Tuning an antibody against a bacterial CoA ligase

A tryptophan stands out at this site, just past a proline and a glutamate where a loop runs into a strand, with a lysine and a phenylalanine nearby. The target was the bacterial 3-[(3aS,4S,7aS)-7a-methyl-1,5-dioxo-octahydro-1H-inden-4-yl]propanoyl:CoA ligase, possibly just one domain of it, and the binder was an antibody Fv. Every structure and binding change here came from a model's prediction of the interface, and none was measured.

Target sequence: MIISGGENIYPAEVESVMLGHPDVAEAALIGVPDPEWGEVGRAIVVRRPGSALTEAELLAYLRSRLASYKVPKFVVFVEDLPKTGAGKIDRAMLRRCYGNQ

Starting antibody: VH: QVQLVQSGSEVKKPGASVTVSCKASGYTFTNGSMHWVRQAPGQGLEWIGWINPKDDTPNYGQKFEDRVSMTRETSISTAYMELRSLRSDDTAVYYCLTRVHDGGEREEYWGQGTLVTVSS VL: DIQMTQSPSTLSASVGDRVTITCRASQTVSDWLAWYQQKPGKAPNILIYKASNLVNGVPARFSGGGSGTEFTLTISGLQPDDFATYYCQQSYPSTVTFGQGTKVEIK

Backbone model:
């Protein structure tokens, strides 16, 4: 759970909306410190092969589908998301690699 | 309703330190960030820094890094800003502020301001 | 630090006028820009956040635009209560900087 300006953001809700985009193969949302809101979302996104999806395009997509405070401040495109031995997204690793600004 | 009440005005000599307090009510203090801004007489706004609510980590503007300390005492919902090695150009009104969402709407609350005067 | 430059520094206008204030950033701040109004002896009040989102309770005659490095605050149909100083503020990626201010005066 991410807390932005005293409001709760649940990563699963935002991740579900991101995965609705045809050019998004995988997505994860983590919280990062923010000098305006205390905490905001950072999206870590794997594009489908051959996609030219940009940060601006993904953010515009999310703005039309989410309340403003739930839209991530940052988007990082990566080739793969880290996985656990069980093959699930390794959120602890994501927070270590991308959790600081 | 959210309210921020700051400590009273201060008169200091150059080289001294000042601590401004900011007592909060009307929101979950431990979830809200606290920000500090100052304004010298006849001048614009200048950001000083903020405290991360998750781990109480302070973040200072580069200009202030060597002279400022920001802390919180959560048991009494009070934030503190200390400015050390005061100079005459530190004379300003110092504000605390917090930002929250209320039903998806952005709300922002400022303290009343604290005048700090530095004179020889 | 990111420099925020407002223009004009002072603007004279009449009630009913449409006025536009510009804010330029020295590097991109995406859409993470806010506008504040301040009257003498009072704390600033936020008008707009994230470039174009009107804060609840702010009159609809205020609007914001722009992204990246160029931003505008527009007041459509200036009212007596709007004579004040206006500041832009950036918060991207991790620092906060204010513009120097624009004073809107009665003509």
């Amino acid at each position: 759970m991410i807390i932005s300006g005293g409001e709760n953001i649940y990563p699963a809700e935002v991740e579900s909306v991101m995965l609705g985009h045809p050019d998004v193969a995988e997505a994860a949302l983590i919280g990062v410190p923010d000098p305006e809101w205390g905490e905001v979302g950072r999206a870590i996104v794997v594009r489908r092969p051959g996609s030219a999806l940009t940060e601006a395009e993904l953010l515009a997509y999310l703005r039309s589908r989410l309340a403003s405070y739930k839209v991530p401040k940052f988007v990082v495109f990566v080739e793969d998301l880290p996985k656990t031995g069980a093959g699930k997204i390794d959120r602890a690793m994501l927070r270590r690699c991308y959790g600081n600004q | 309703q959210v309210q921020l009440v700051q400590s009273g005005s201060e008169v200091k000599k150059p080289g001294a330190s000042v601590t401004v307090s900011c007592k909060a009510s009307g929101y979950t203090f431990t979830n809200g960030s606290m920000h500090w801004v100052r304004q010298a007489p006849g001048q614009g706004l200048e950001w000083i820094g903020w405290i991360n609510p998750k781990d109480d980590t302070p973040n200072y503007g580069q200009k202030f890094e060597d002279r400022v300390s920001m802390t919180r005492e959560t048991s009494i919902s009070t934030a503190y800003m200390e400015l050390r090695s005061l100079r005459s150009d530190d004379t300003a009104v110092y504000y605390c502020l917090t930002r929250v969402h209320d039903g998806g709407e952005r709300e922002e609350y400022w303290g009343q301001g604290t005048l700090v005067t530095v004179s020889s | 630090d990111i420099q925020m430059t407002q223009s004009p520094s002072t603007l004279s206008a009449s009630v009913g006028d449409r006025v536009t204030i510009t804010c330029r950033a020295s590097q991109t701040v995406s859409d993470w820009l806010a506008w504040y109004q301040q009257k003498p002896g009072k704390a600033p009040n936020i008008l707009i956040y994230k470039a174009s989102n009107l804060v609840n309770g702010v009159p609809a005659r205020f609007s914001g635009g722009g992204s990246g490095t160029e931003f505008t605050l527009t007041i459509s149909g200036l009212q007596p209560d709007d004579f004040a100083t206006y500041y832009c503020q950036q918060s991207y990626p991790s620092t906060v900087t204010f513009g120097q201010g624009t004073k809107v005066e009665i003509k």

Numbering runs sequentially along each chain. Antibody residues are labelled heavy or light, and all others belong to the target. Each mutant was built on and compared with the best design so far, the incumbent.

The first mutant had serine in place of light Trp32, which packed on the target's Trp37 and Lys73, and tyrosine in place of light Ser94, which grazed Pro35 and Gln101. The pair was predicted to be tolerated, with no clear gain, and was not kept. The serine only brushed Lys73, while the tyrosine packed on Gln101. A loss at one position may have offset a gain at the other.

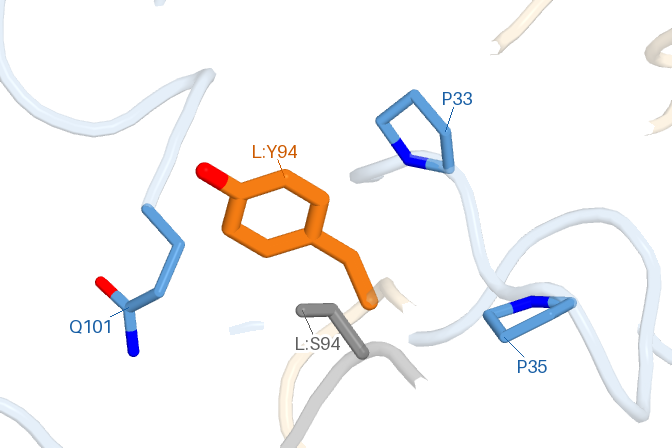
Tyrosine in place of light Ser94 near Pro33, Pro35 and Gln101, with the old side chain gray, the new one orange and target residues blue. Here and below, any dashes link polar atoms that lie close in one sampled model; the discussion ignores those that don't recur across predictions.

Next came threonine in place of heavy Ser33, a CDR-H1 residue in faint contact with Glu36, Trp37 and Gly38. The modelled interaction got stronger, and this became the incumbent. The threonine hydrogen-bonded to the backbone of Glu36 and packed on Trp37, while heavy Asn31 gained contact with Gly6. Threonine keeps serine's hydroxyl and adds a methyl group, which probably filled space and helped orient the hydroxyl.

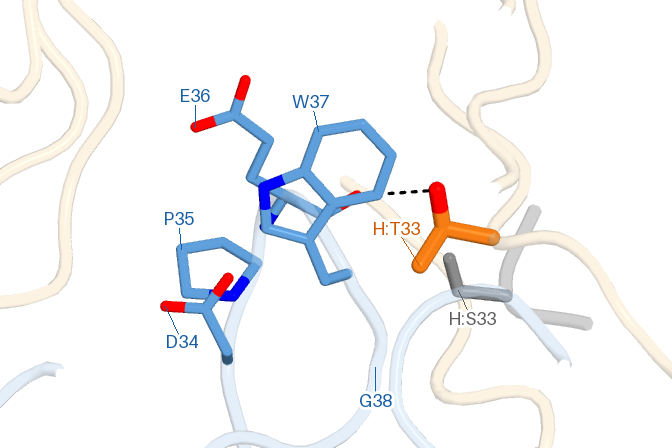
Threonine in place of heavy Ser33, beside the target stretch from Asp34 to Gly38.

Glycine went in place of light Asp31, which formed a salt bridge from CDR-L1 to Arg63. This was predicted to weaken binding and was dropped. The glycine made no lasting contact with the target. Losing the charge pair is the simplest explanation, though a more flexible loop could also have contributed.

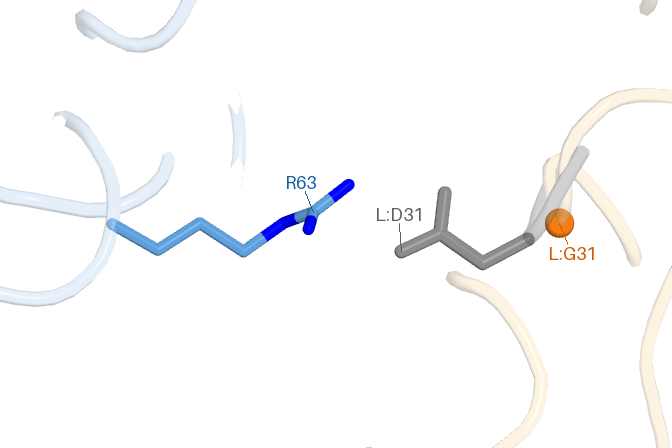
Glycine in place of light Asp31, with the target's Arg63.

Another mutant combined threonine in place of heavy Arg106 with glutamate in place of light Tyr92. The arginine had formed a salt bridge with Glu36 and packed on Trp37, and the tyrosine had lain against Lys73 and Phe74. Predicted binding fell sharply, and the incumbent stayed. The model could not place this antibody reliably, so there were no new contacts to read. A charge pair and an aromatic contact had been removed together, and either might have mattered.

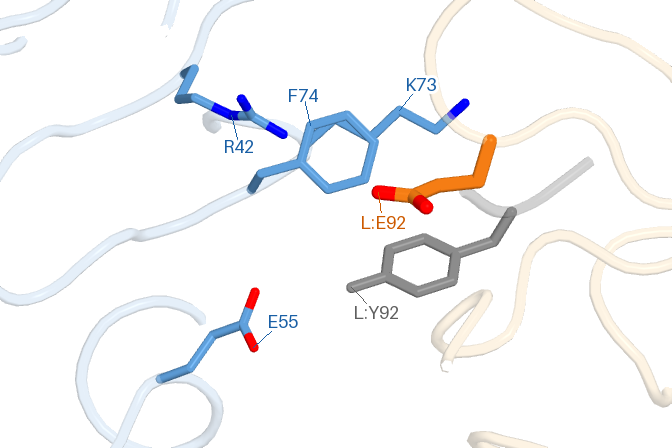
Glutamate in place of light Tyr92, with Arg42, Glu55, Lys73 and Phe74.

Serine was then tried in place of heavy Gly103, whose backbone hydrogen-bonded from CDR-H3 to Glu7. The modelled interaction was essentially unchanged, and the swap was not adopted. The serine kept that bond, and heavy Gly104 also bonded to Glu7. A contact made by the backbone can survive a change of side chain, which probably explains the tolerance.

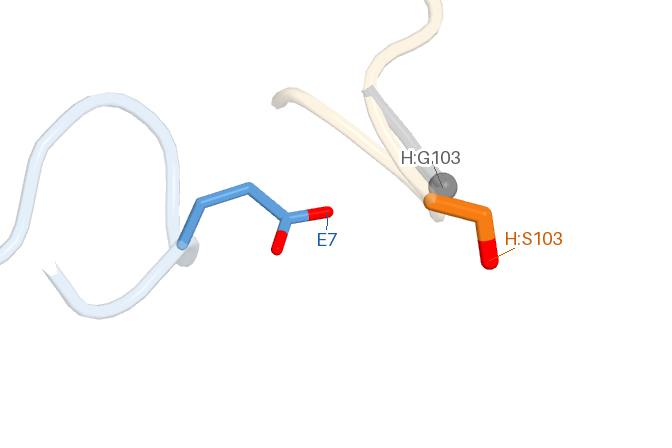
Serine in place of heavy Gly103, next to Glu7.

Aspartate in place of heavy His101 was paired with phenylalanine in place of light Tyr92, the neighbour of Lys73 and Phe74. The histidine had hydrogen-bonded to the backbones of Ser4 and Gly5 and packed on Glu7, Trp37 and Tyr69. The pair was predicted to be very damaging and was discarded. No trustworthy complex emerged. An acid near Glu7 is a plausible culprit, but the loss of the tyrosine's hydroxyl could not be excluded.

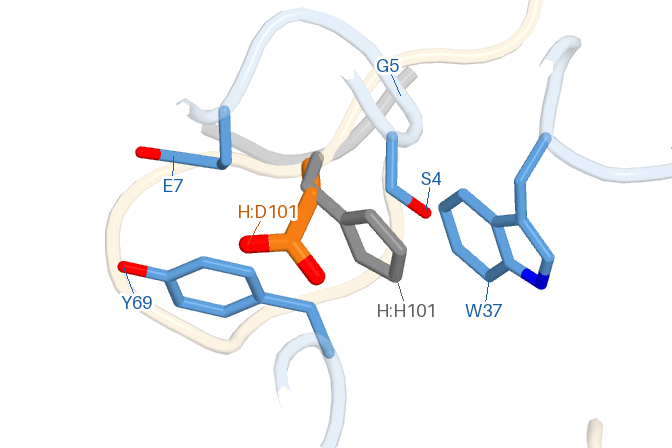
Aspartate in place of heavy His101, among Ser4, Gly5, Glu7, Trp37 and Tyr69.

Tryptophan went in place of light Val96, a CDR-L3 residue that packed on Pro35. The modelled interaction got much weaker, so the valine stayed. The binding arrangement became uncertain. This position usually lies where the heavy and light chains meet, and a large indole probably crowded the space that received the proline.

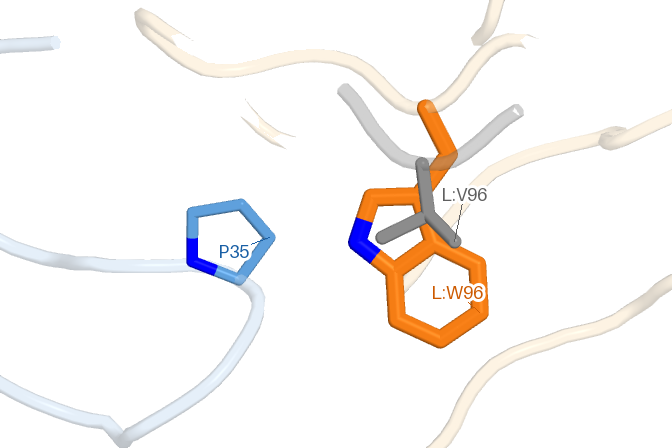
Tryptophan in place of light Val96, beside Pro35.

The same Pro35 contact was probed with glutamate in place of light Val96. This was predicted to weaken binding and was set aside. The glutamate still packed on Pro35, but heavy Thr33 moved its hydrogen bond from the backbone of Glu36 to that of Pro35, and heavy Asn31 lost Gly6. A carboxylate is probably costly against a nonpolar ring and close to Glu36. Together, the two swaps suggested a position suited to something small and hydrophobic.

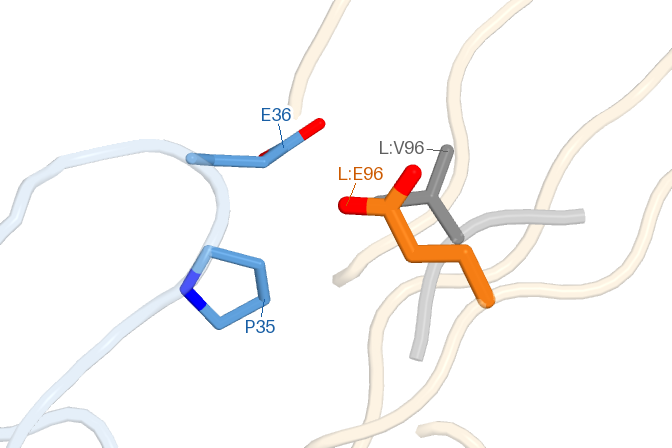
Glutamate in place of light Val96, with Pro35 and Glu36.

The next mutant carried glutamate in place of heavy Arg99, which packed on Glu36 and Trp37, and tryptophan in place of light Tyr92, which packed on Lys73 and Phe74. A large loss of binding was predicted, and neither swap was kept. The model found no dependable placement. Reversing the charge beside Glu36 may have caused repulsion, although the bulkier ring on the light chain could share the blame.

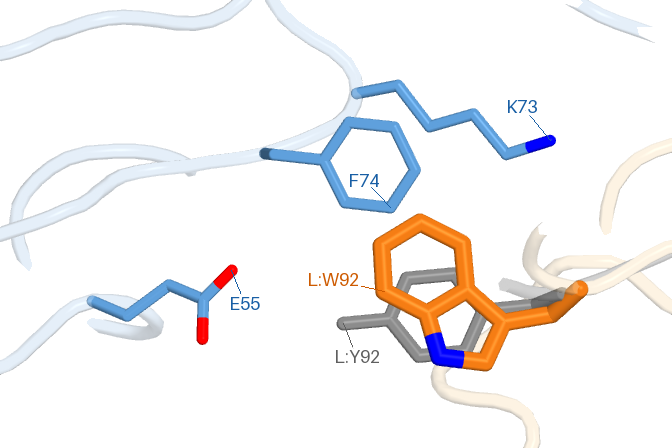
Tryptophan in place of light Tyr92, laid onto the earlier design's pose, with Glu55, Lys73 and Phe74.

Glutamate in place of light Tyr92 was then tested alone, again taking away the ring against Lys73 and Phe74. The modelled interaction got weaker, and the tyrosine was retained. The glutamate only skimmed Phe74 and formed no salt bridge with Lys73, and heavy Asn31 lost Gly6. This patch seemed to prefer a flat surface to an opposite charge. The loss was smaller than when threonine had also replaced heavy Arg106, implying that the heavy swap had added to the damage.

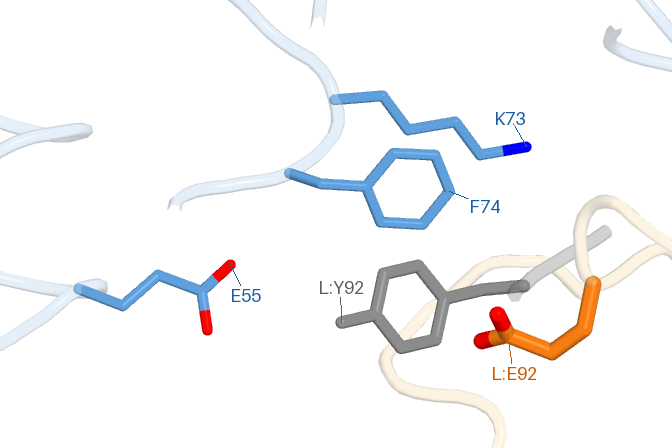
Glutamate in place of light Tyr92, with Glu55, Lys73 and Phe74.

Methionine in place of heavy Trp50 came with phenylalanine in place of heavy Arg106. The tryptophan, in CDR-H2, had covered Asp34, Pro35 and Gly38, while the arginine had paired with Glu36 and touched Trp37. This was predicted to weaken binding greatly, and the incumbent held. No reliable structure of the complex resulted. Methionine lacks the indole's broad face and phenylalanine lacks the charge, so both were possible causes.

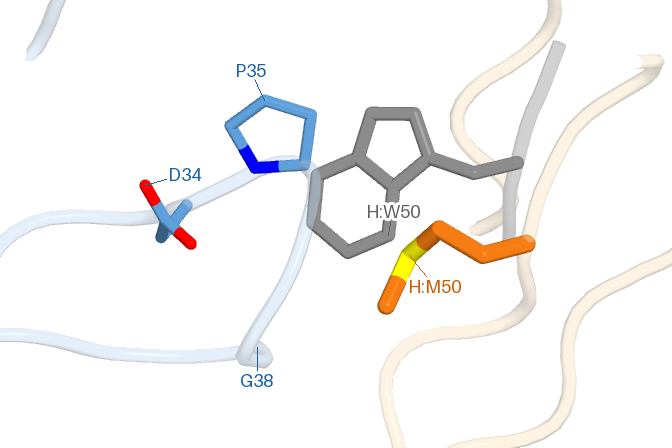
Methionine in place of heavy Trp50, facing Asp34, Pro35 and Gly38.

Arginine went in place of heavy Lys54, which formed a salt bridge from CDR-H2 to Glu39. The swap was predicted to be advantageous and was carried forward. The arginine packed on Ile3, and the bridge was gone. Heavy Trp50 picked up Pro33, heavy Asn52 picked up Gly38, and heavy Thr33 lost Trp37 and shifted its hydrogen bond to the Pro35 backbone. Arginine's longer reach and flat end may have let CDR-H2 settle more snugly, outweighing the lost charge pair.

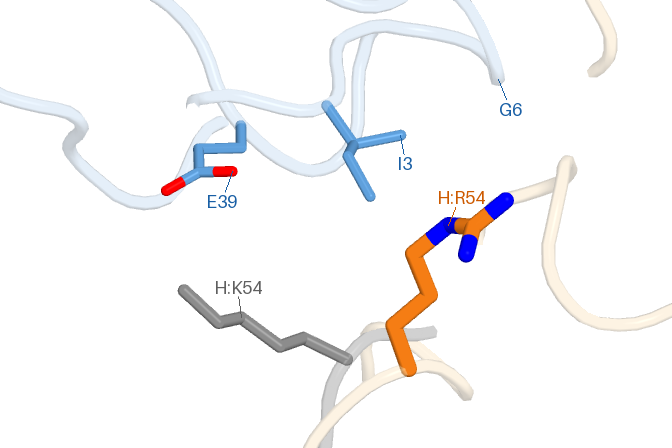
Arginine in place of heavy Lys54, with Ile3, Gly6 and Glu39.

Tyrosine in place of heavy His101 was combined with lysine in place of heavy Arg106. By now the histidine hydrogen-bonded to Glu36 and packed on it and Trp37, and the arginine packed on Glu36 and formed a salt bridge with it. Predicted binding weakened, so both original residues stayed. The lysine kept the bridge, but the tyrosine touched only Trp37. Looser packing around Glu36 was a likely cause, and both swaps had contributed to that loosening.

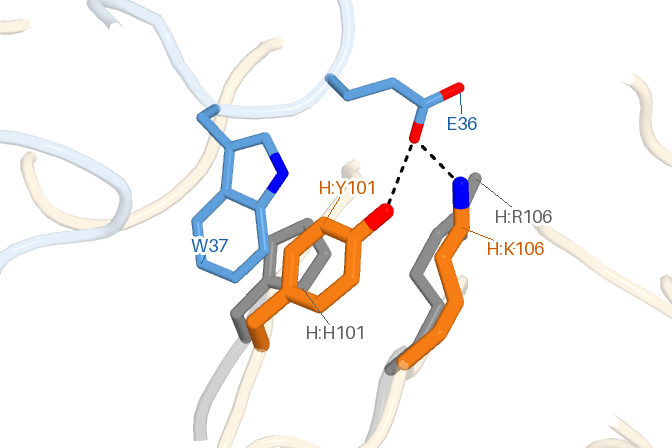
Tyrosine in place of heavy His101 and lysine in place of heavy Arg106, with Glu36 and Trp37.

Glycine was tried in place of heavy Thr33, the hydrogen-bond partner of the Pro35 backbone. It was predicted to be severely damaging and was rejected. The model could no longer dock the antibody with confidence. Glycine offers neither a hydroxyl nor any bulk, so it probably left a gap against the target loop.

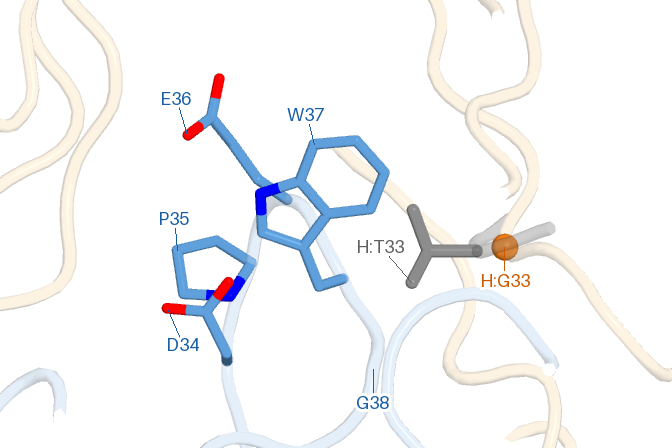
Glycine in place of heavy Thr33, beside Asp34 through Gly38.

Asparagine in place of heavy Thr33 put a different polar group at that same Pro35 contact. The modelled interaction again got far weaker, and threonine stayed. The placement was too uncertain to interpret. Asparagine can donate a hydrogen bond, but its amide reaches farther and it lacks threonine's branch near the backbone. With serine and glycine also faring worse than threonine, shape appeared to matter along with polarity.

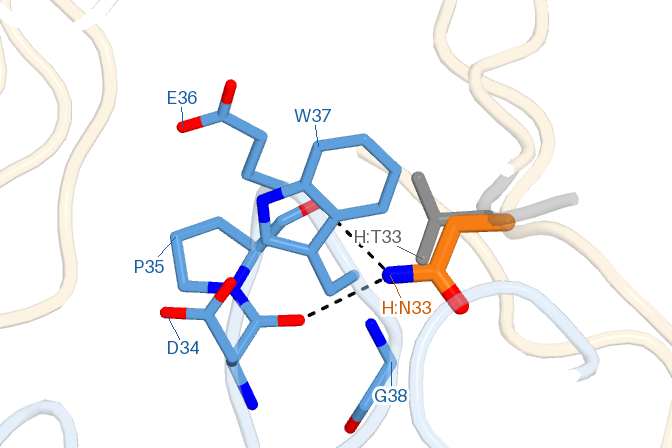
Asparagine in place of heavy Thr33, beside Asp34 through Gly38.

Then came tyrosine in place of light Trp32, which packed on Glu36, Trp37 and Lys73, together with threonine in place of light Pro93, which packed on Phe74. The pair was predicted to strengthen binding and became the incumbent. The tyrosine packed only on Lys73, and the threonine lightly touched Pro35 and Gln101. Light Tyr92 gained a backbone hydrogen bond to Lys73, and heavy Thr33 now packed on Pro35. The smaller ring or a loop freed of proline may have improved the seating, but neither swap was tested alone.

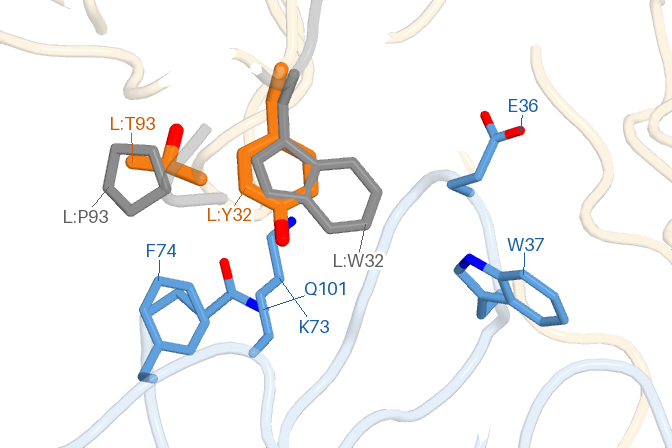
Tyrosine in place of light Trp32 and threonine in place of light Pro93, with Glu36, Trp37, Lys73, Phe74 and Gln101.

Tyrosine went in place of heavy Arg99, which at this stage packed on Glu36 and formed a salt bridge with it. Predicted binding stayed about level, and the incumbent was kept. The tyrosine packed on Pro35 and Glu36, and heavy Arg106 gained packing on Glu36. The added surface probably made up for the bridge, so a positive charge seemed optional here.

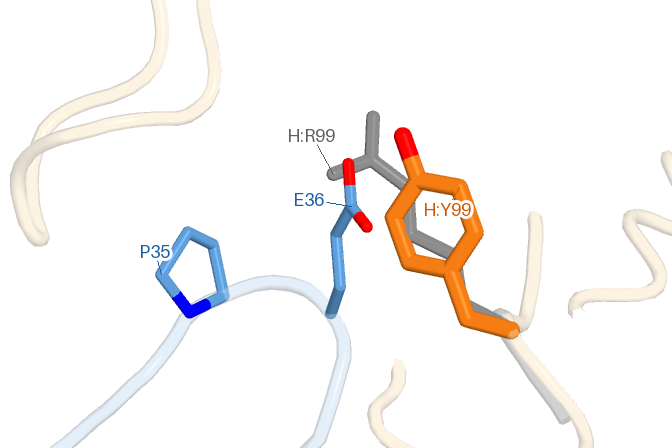
Tyrosine in place of heavy Arg99, against Pro35 and Glu36.

The best design overall therefore had threonine in place of heavy Ser33, arginine in place of heavy Lys54, tyrosine in place of light Trp32 and threonine in place of light Pro93. It was predicted to bind far more strongly than the starting antibody, with a confidently modelled interface.

Final antibody: VH: QVQLVQSGSEVKKPGASVTVSCKASGYTFTNGTMHWVRQAPGQGLEWIGWINPRDDTPNYGQKFEDRVSMTRETSISTAYMELRSLRSDDTAVYYCLTRVHDGGEREEYWGQGTLVTVSS VL: DIQMTQSPSTLSASVGDRVTITCRASQTVSDYLAWYQQKPGKAPNILIYKASNLVNGVPARFSGGGSGTEFTLTISGLQPDDFATYYCQQSYTSTVTFGQGTKVEIK

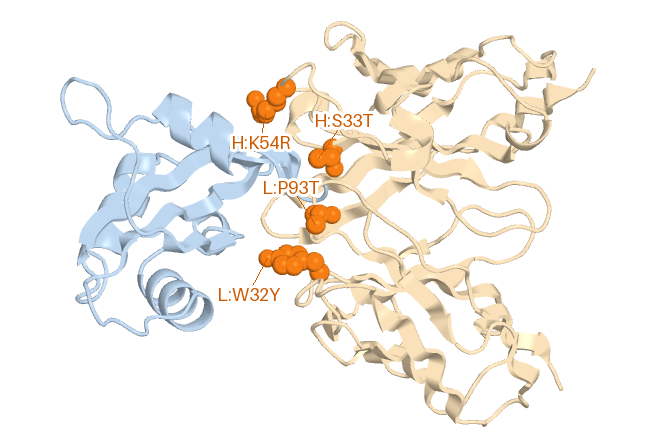
The whole final complex, with the target pale blue, the antibody pale orange and the side chains that differ from the start as orange spheres.

The predictions favored a close fit around the target's Pro35, Glu36 and Trp37. Pro35 was enclosed by heavy Thr33, His35 and Trp50 and light Ser91 and Val96. The clearest preferences were for threonine's branched hydroxyl at heavy 33 and a small hydrophobic side chain at light 96. Glu36 was served by a positive charge at heavy 106, a histidine at heavy 101 that also touched Trp37, and either arginine or tyrosine at heavy 99. The evidence for keeping heavy Trp50, His101 and Arg106 came only from paired swaps.

Around that core, the predictions favored arginine at heavy 54 reaching Ile3, tyrosine at light 92 against Phe74, and light Tyr32 by Lys73 together with light Thr93. Aspartate at light 31 beat glycine, although its bridge to Arg63 was absent from the final model. They disfavored glycine or asparagine at heavy 33, bulk or an acid at light 96, and an acid at light 92. Acids at heavy 99 and 101 were also suspect, though never tested alone.